Mutating a minibinder against a RICIN domain-containing protein

The target is a RICIN domain-containing protein from Streptomycetaceae.

Target sequence, possibly a single domain of the protein: MNTSAWYKLVNSNSGKCVDASGAGTANGTALLQWSCGGQSNQQWQFGATDSGYYMITNRNSAANRQVIDDPAASGADGTALDTWTQDGGANQQWLPVGQSDGSYHFVSRASGKCLDITGAATADGTLVEQWTCNGGSNQSFQLASS

Starting binder sequence: REGLSEEEKAELIAEYDEKAAELFEEFKAAMGKYPGSEENIAKRREIMREYAEKVRALVKEYQ

Modelled complex:
Amino acid sequence: MNTSAWYKLVNSNSGKCVDASGAGTANGTALLQWSCGGQSNQQWQFGATDSGYYMITNRNSAANRQVIDDPAASGADGTALDTWTQDGGANQQWLPVGQSDGSYHFVSRASGKCLDITGAATADGTLVEQWTCNGGSNQSFQLASS
Amino acid sequence: REGLSEEEKAELIAEYDEKAAELFEEFKAAMGKYPGSEENIAKRREIMREYAEKVRALVKEYQ
């Protein structure tokens, strides 16, 4: 992956994009899937930390350094993910694991769980959560250059 | 639900989509009562958790 690029994260199951809800810029903005468009709240940049982990910054809220965040470093399946001002915590760091078809799954440094579209649902507004990594297509994402 | 025609599957998908849209509108309304701020973080997370549980239940109903 190119750390200078802005990517859409396209879910393999639904074909929809990871989206910062309502183009929100505040801490605790919900992360959901939504029909892909050109808007910056669906665009993400990978900033390397160490050991192959990355913070994943939202373009729309980059002035506030908002990244994909596991709230309170939860270890629970079904914890809804949000955006939050980067603080260096392991709960804001994700390991991109490449797959043979060019897609990725993303493993939380804090919990060891994966980015997951709730229930493998396909509707707009379905939350992104963490869940035990299971190889499901709802945990698989294509990086599409913006 | 096995043994369904393509037409029957399409009807179930449409029914699911309608119910999913209703859940999302309820979610938006609930989140709107607690704007993004440090004060509201715990309540917003609770609303998100409850919504995710309802989505999971809806998905299971249509499997």
């Amino acid at each position: 992956m190119n750390t200078s690029a802005w990517y859409k994260l396209v879910n393999s199951n639904s074909g929809k994009c990871v989206d910062a809800s309502g183009a929100g810029t505040a801490n605790g903005t919900a992360l959901l899937q939504w029909s892909c468009g050109g808007q910056s709240n669906q665009q993400w940049q990978f900033g390397a930390t160490d050991s192959g982990y990355y913070m994943i910054t939202n373009r729309n809220s980059a002035a506030n350094r908002q990244v994909i965040d596991d709230p309170a470093a939860s270890g629970a399946d079904g914890t809804a993910l949000d955006t939050w001002t980067q603080d260096g915590g392991a709960n804001q760091q994700w390991l991109p694991v490449g797959q043979s078809d060019g897609s990725y799954h993303f493993v939380s440094r804090a919990s060891g769980k994966c980015l997951d579209i709730t229930g493998a649902a396909t509707a707009d507004g379905t939350l992104v959560e963490q869940w035990t990594c299971n190889g499901g297509s709802n945990q698989s994402f294509q990086l599409a250059s913006s | 639900r096995e043994g369904l025609s393509e037409e029957e599957k399409a009807e179930l998908i449409a029914e699911y989509d309608e119910k999913a849209a209703e859940l999302f509108e309820e979610f938006k309304a609930a989140m709107g009562k607690y704007p993004g701020s440090e004060e509201n973080i715990a309540k917003r997370r609770e609303i998100m958790r409850e919504y995710a549980e309802k989505v999971r239940a809806l998905v299971k109903e249509y499997q």

All structures here are predicted, and every change in binding is a computational model's judgment of those structures, not a measurement.

Trial 1. What does R56D do to the starting design, which is the first incumbent, or best design so far? R56, on the binder's second helix, lies against target T118 and W131 and forms a salt bridge with target E129.

Result: The mutation is predicted to weaken binding, and the variant cannot be placed on the target with confidence. Aspartate is much shorter than arginine and carries the same charge as E129, so it probably gives up both the packing and the salt bridge.

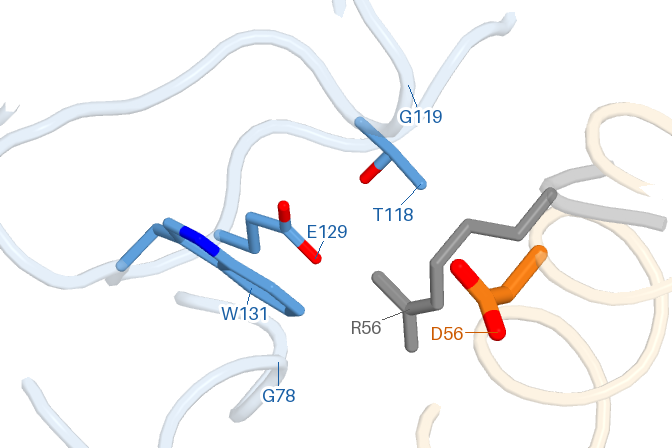
R56D near target T118, E129 and W131, with the old side chain in gray, the new one in orange and target residues in blue. In every panel, a dashed line is a polar contact in that particular model; the description keeps to bonds found in a majority of the models.

Trial 2. How do R44Y and V59I fare together? Both are on the second helix, where R44 grazes target G28 and V59 rests on target G119 and A121.

Result: Binding is predicted to weaken, with no reliable placement of the binder. An aromatic ring or an extra methyl group may fit poorly against these small loop residues, but the two effects cannot be separated.

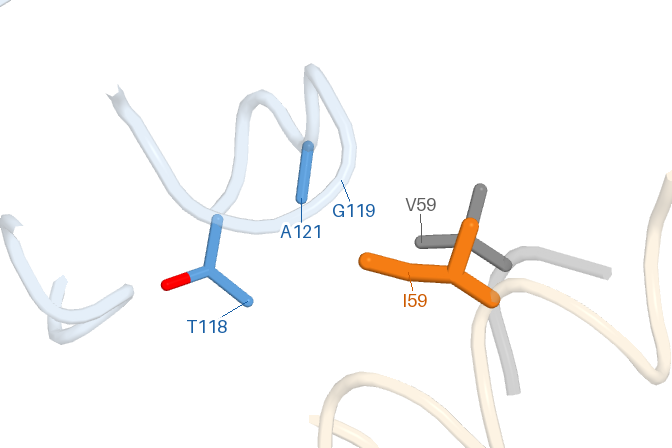
V59I beside target T118, G119 and A121.

Trial 3. What about M48K? In the middle of the second helix, M48 sits against target A30, A80 and L127.

Result: Lysine here is predicted to weaken binding, and its contacts are uncertain. It is about as long as methionine, so the likely problem is its charge, which is costly to bury in a nonpolar patch.

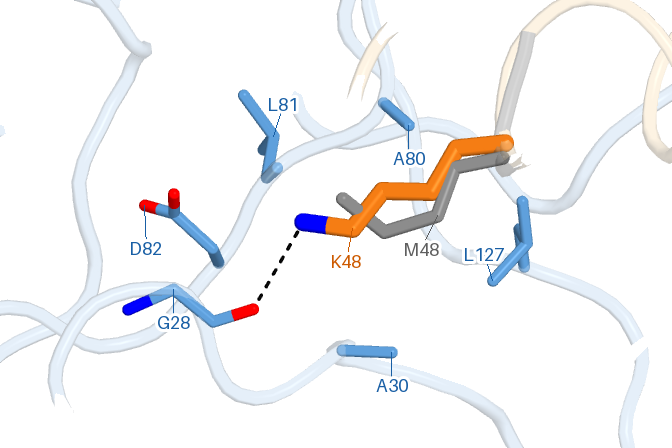
M48K among target A30, A80 and L127.

Trial 4. What happens with R45V and Y51L, both on the second helix? R45 lies along target P71 and pairs its charge with target D82. Y51 presses against target G125 and L127 and forms a hydrogen bond to the G125 backbone.

Result: The pair is predicted to weaken binding, and no dependable complex emerges. Valine cannot form the salt bridge, and leucine has no hydroxyl for the hydrogen bond. Either loss could be responsible.

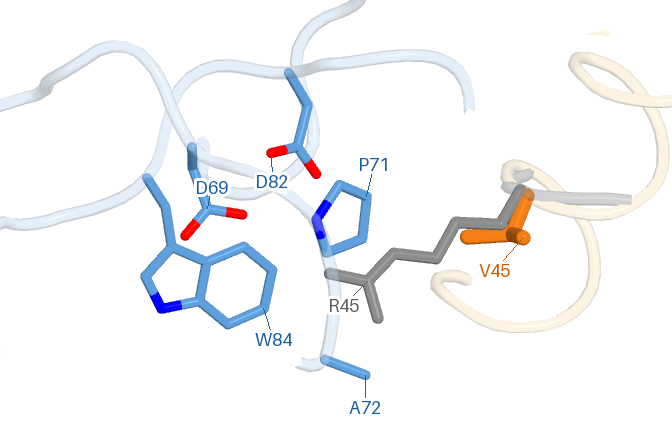
R45V laid onto the incumbent's pose, near target P71 and D82.

Trial 5. What follows from F24I with R45G? F24, on the binder's first helix, meets target L32, W34 and G125, while R45 contacts target P71 and D82.

Result: Predicted binding weakens, and the binder's position is unclear. Isoleucine may cover the target less well than a broad aromatic ring, while glycine removes the salt bridge and tends to loosen a helix.

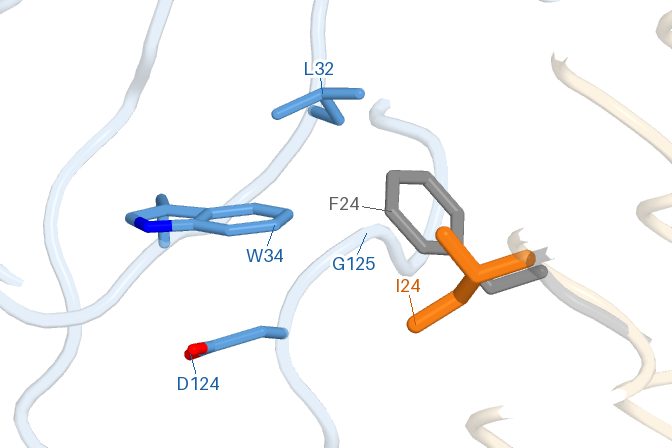
F24I next to target L32, W34 and G125.

Trial 6. What is the effect of R1M and E2S? Both residues are in the loop that begins the binder, and neither has a lasting contact with the target.

Result: These mutations are predicted to strengthen binding, and the variant becomes the incumbent. M1 and S2 make no consistent contact either, so the interface does not explain the gain.

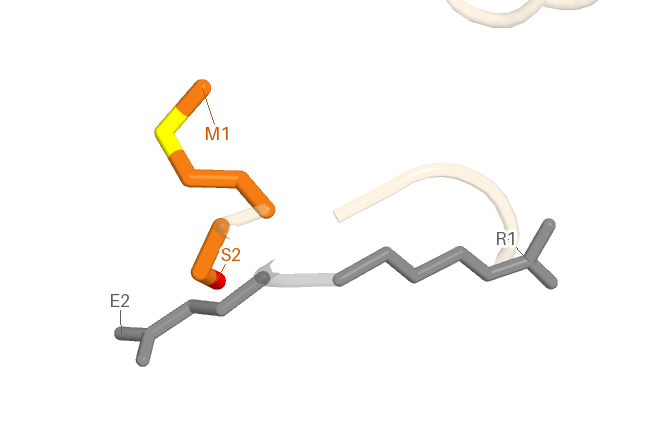
R1M and E2S, with no target residue close enough to draw.

Trial 7. How does the new incumbent respond to A52V and V55F? On the second helix, A52 lightly brushes target T118 and L127, and V55 rests against T118.

Result: The combination is predicted to weaken binding sharply, leaving no trustworthy pose. Both mutations add bulk where the helix approaches the target, which may hold the two surfaces apart.

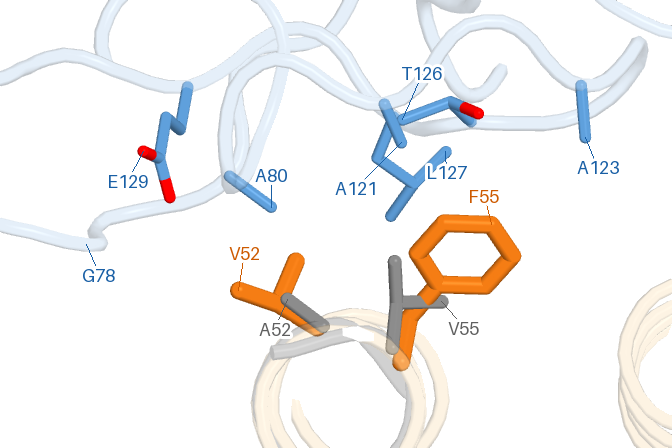
V55F and A52V near target A80, A121, T126 and L127.

Trial 8. What does Y51R do? The binder's tyrosine lies against target G125 and L127 and hydrogen-bonds to the G125 backbone.

Result: Binding is predicted to weaken greatly, and the new contacts cannot be assigned. Arginine can donate hydrogen bonds too, but a flexible, charged chain is probably a poor substitute for a rigid ring that covers L127 while holding a hydroxyl in place.

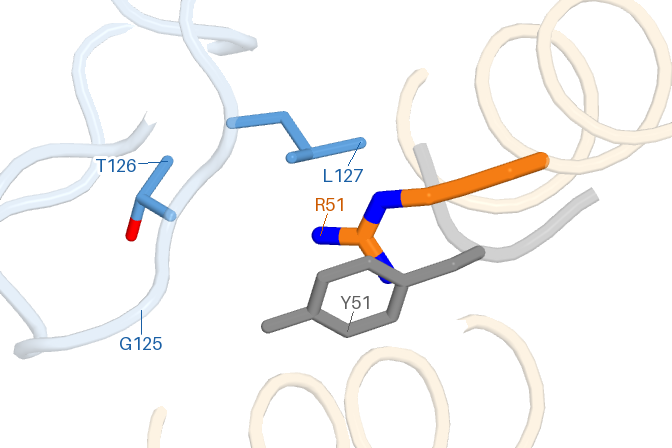
R51 in place of tyrosine (Y51R), beside target G125, T126 and L127.

Trial 9. What if threonine enters both helices, through A20T and I41T? A20, on the first, just reaches target A123. I41, on the second, leans on target W84.

Result: This is predicted to weaken binding. T20 keeps the faint contact with A123, while T41 only skims W84. Poorer nonpolar packing on the tryptophan is a plausible cause, though A20T may contribute.

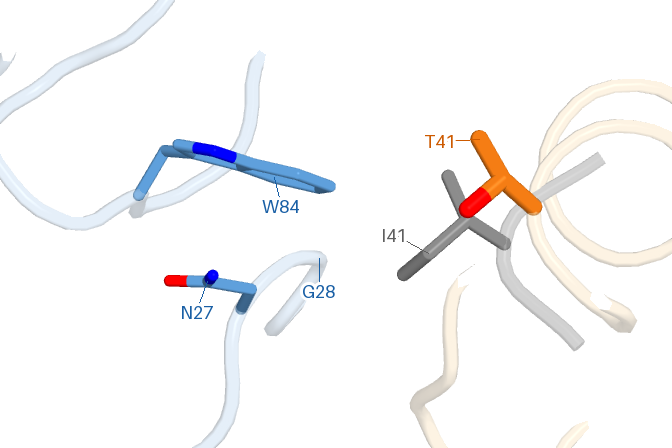
I41T near target N27, G28 and W84.

Trial 10. What comes of F24G with R45L? F24 contacts target L32, W34 and G125. In this incumbent, R45 lies on target P71 and forms salt bridges with target D69 and D82.

Result: The pair is predicted to weaken binding severely, with no credible bound arrangement. Glycine removes the aromatic side chain altogether, and leucine offers the aspartates no charge, so two separate parts of the interface probably suffer.

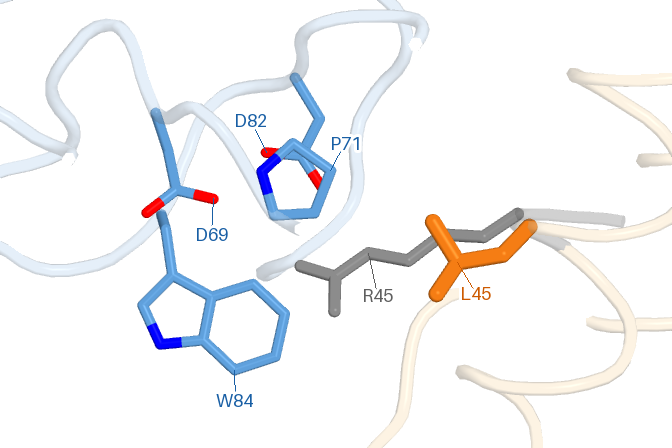
R45L laid onto the incumbent's pose, near target D69, P71 and D82.

Trial 11. How does V55M fare alone? The binder's valine sits against target T118.

Result: Methionine is predicted to weaken binding, and its placement is uncertain. Together with the variant carrying V55F, this suggests that the space near T118 suits a compact side chain.

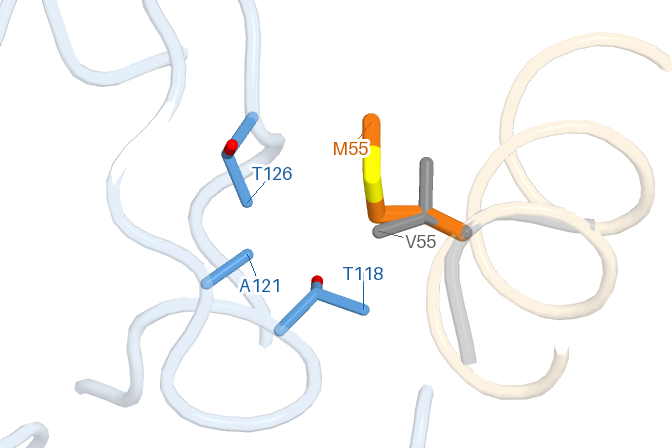
V55M beside target T118, A121 and T126.

Trial 12. What about A20I with R44K? A20 has a glancing contact with target A123, as R44 does with target G28 and T29.

Result: Predicted binding weakens. I20 still grazes A123, K44 brushes target N27 and G28, and binder E38 gains a hydrogen bond to N27. These contacts offer no clear reason for the decline.

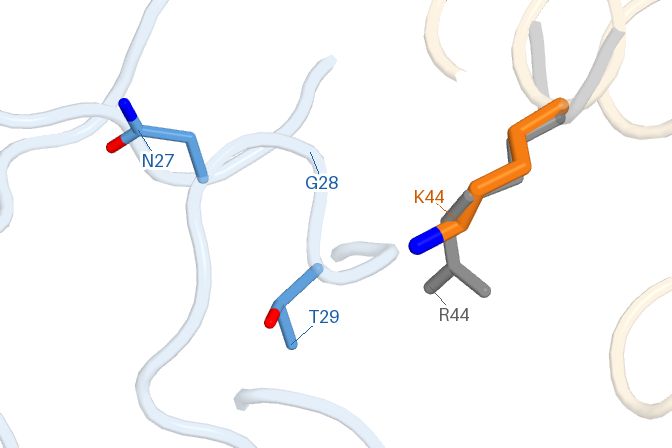
R44K next to target N27, G28 and T29.

Trial 13. What do I13A and K28E do? Both positions are on the first helix, and neither residue touches the target consistently.

Result: They are predicted to strengthen binding greatly, and they join R1M and E2S in a new incumbent. A13 and E28 also lack steady contacts, leaving the gain unexplained. Altered helix packing or a more negative overall charge could matter, but neither mutation can be credited alone.

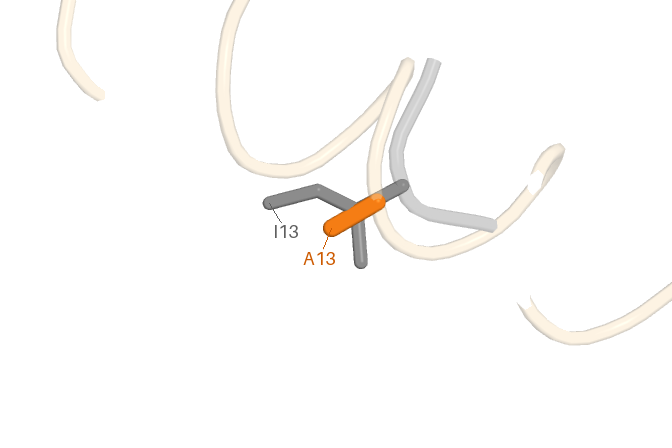
I13A, with no target residue near enough to show.

Trial 14. How does this incumbent take A20E and R56M? A20 barely reaches target A123, while R56 lies against target T118 and W131 and forms a salt bridge with target E129.

Result: Binding is predicted to weaken markedly. E20 settles against A123, and M56 meets target G119 and W131 but cannot make the salt bridge. Binder V59 gains contact with G119. Binder F27 and M48 lose their packing on target L127 and A80, respectively, and binder R44 loses a hydrogen bond to the backbone of target G28. The missing charge pair may let the binder shift, although A20E could also play a part.

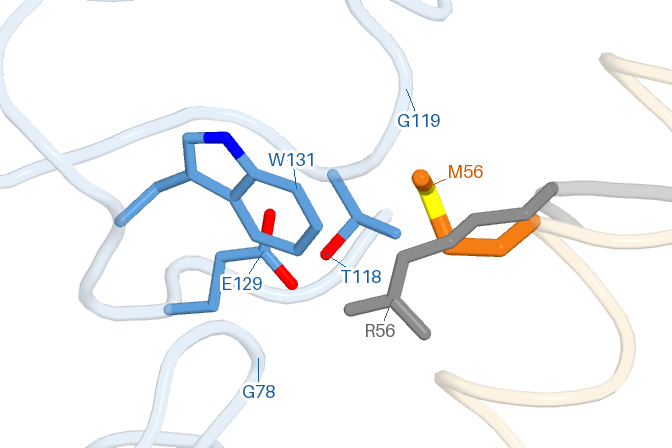
R56M near target T118, G119, E129 and W131.

Trial 15. What happens with R45K and Y51L? R45 contacts target P71 and pairs with target D82, while Y51 rests on target L127 and hydrogen-bonds to the backbone of target G125.

Result: A large weakening of binding is predicted. K45 still meets P71 and L51 still meets L127, but the salt bridge and hydrogen bond are gone, and binder F27 loses its packing on L127. Nonpolar contact alone seems insufficient for this pair of positions, and keeping a positive charge at 45 does not by itself preserve the bridge.

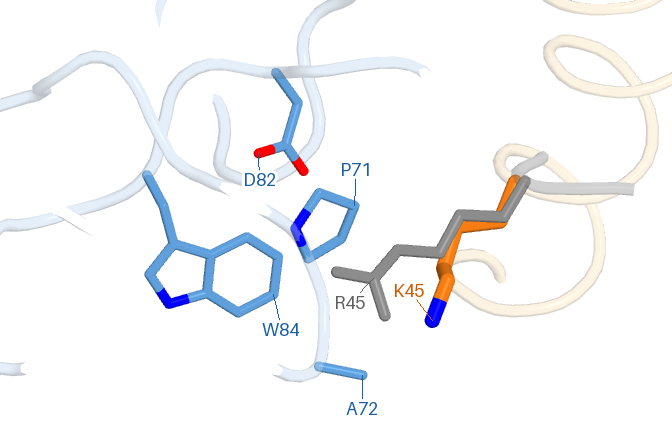
R45K beside target P71, D82 and W84.

Trial 16. What is the effect of R44Y with Y51T? In the incumbent, R44 and Y51 hydrogen-bond to the target backbone at G28 and G125, respectively, and Y51 also covers target L127.

Result: The mutations are predicted to weaken binding substantially, and the complex is poorly defined. Threonine has a hydroxyl but probably lacks the reach of Y51, and tyrosine at 44 may not reproduce the arginine's backbone bond.

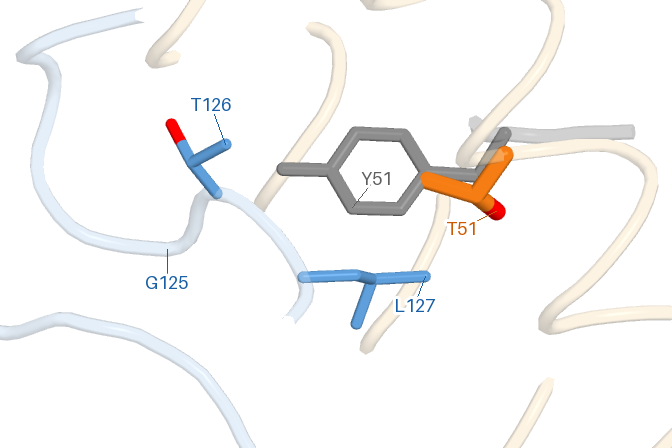
Y51T next to target G125, T126 and L127.

Trial 17. What does R56N do? The binder's arginine spans target T118 and W131 and pairs with target E129.

Result: Asparagine is predicted to weaken binding sharply, with no reliable pose. Acidic, nonpolar and neutral polar replacements have now all appeared in losing variants, suggesting that this position depends on arginine's reach and positive charge.

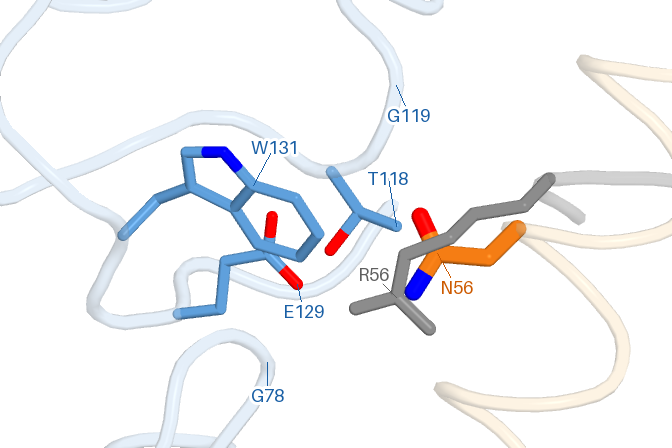
R56N near target T118, E129 and W131.

Trial 18. What about Y16A? On the first helix, Y16 makes only light contact with target A121 and A123.

Result: The mutation is predicted to strengthen binding and is kept. A16 has no lasting target contact, while binder E38, on the second helix, now rests against target W84. Removing a bulky ring from the edge of the interface may let the binder settle a little differently.

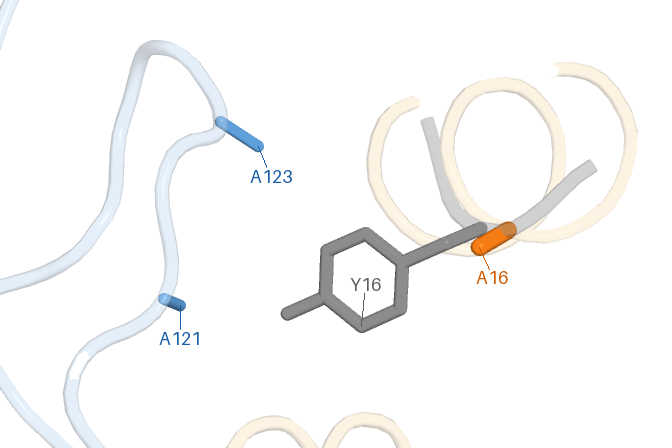
Y16A beside target A121 and A123.

Which design comes out best overall? It carries R1M, E2S, I13A, Y16A and K28E. It is predicted to bind far more strongly than the starting design, and its interface is modelled with confidence.

Final binder sequence: MSGLSEEEKAELAAEADEKAAELFEEFEAAMGKYPGSEENIAKRREIMREYAEKVRALVKEYQ

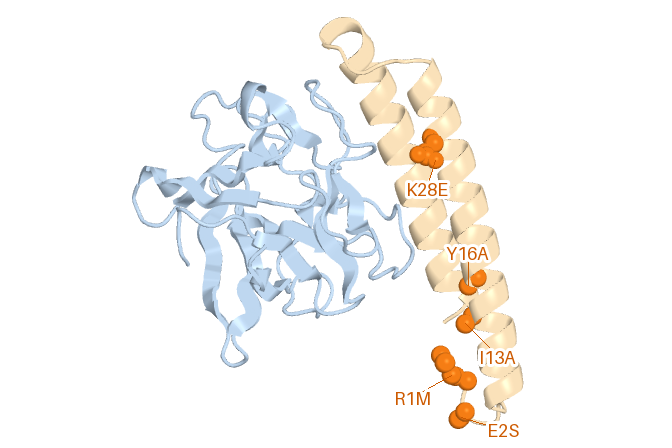
The final complex, with the target in pale blue, the binder in pale orange and the side chains that differ from the start as orange spheres.

What does this target want from a binder? The predictions favor a helix that combines nonpolar packing with well-placed polar groups. Binder M48 supplies an uncharged, flexible chain for target A30, A80 and L127, and binder Y51 supplies a ring for L127 and a hydroxyl for the backbone of target G125. On either side, binder R45 and R56 reach target D82 and E129. Single mutations support methionine at 48, tyrosine at 51, arginine at 56 and a compact valine at 55, against target T118.

The case for R45 and the other main contacts is less direct, since they change only in pairs. There the predictions favor an aromatic F24 against target L32 and W34, a nonpolar I41 against target W84, R44 at the backbone of target G28 and a small V59 against target A121. Binder F27 and E38 add packing on target L127 and W84, but no alternatives to them are tested.

The predictions argue against burying a charge at 48, adding bulk around 52 and 55, or giving up the salt bridges and backbone hydrogen bonds. All the predicted gains come from positions with little or no target contact, which favors keeping the central side chains and varying the residues at the edge of the interface or away from it.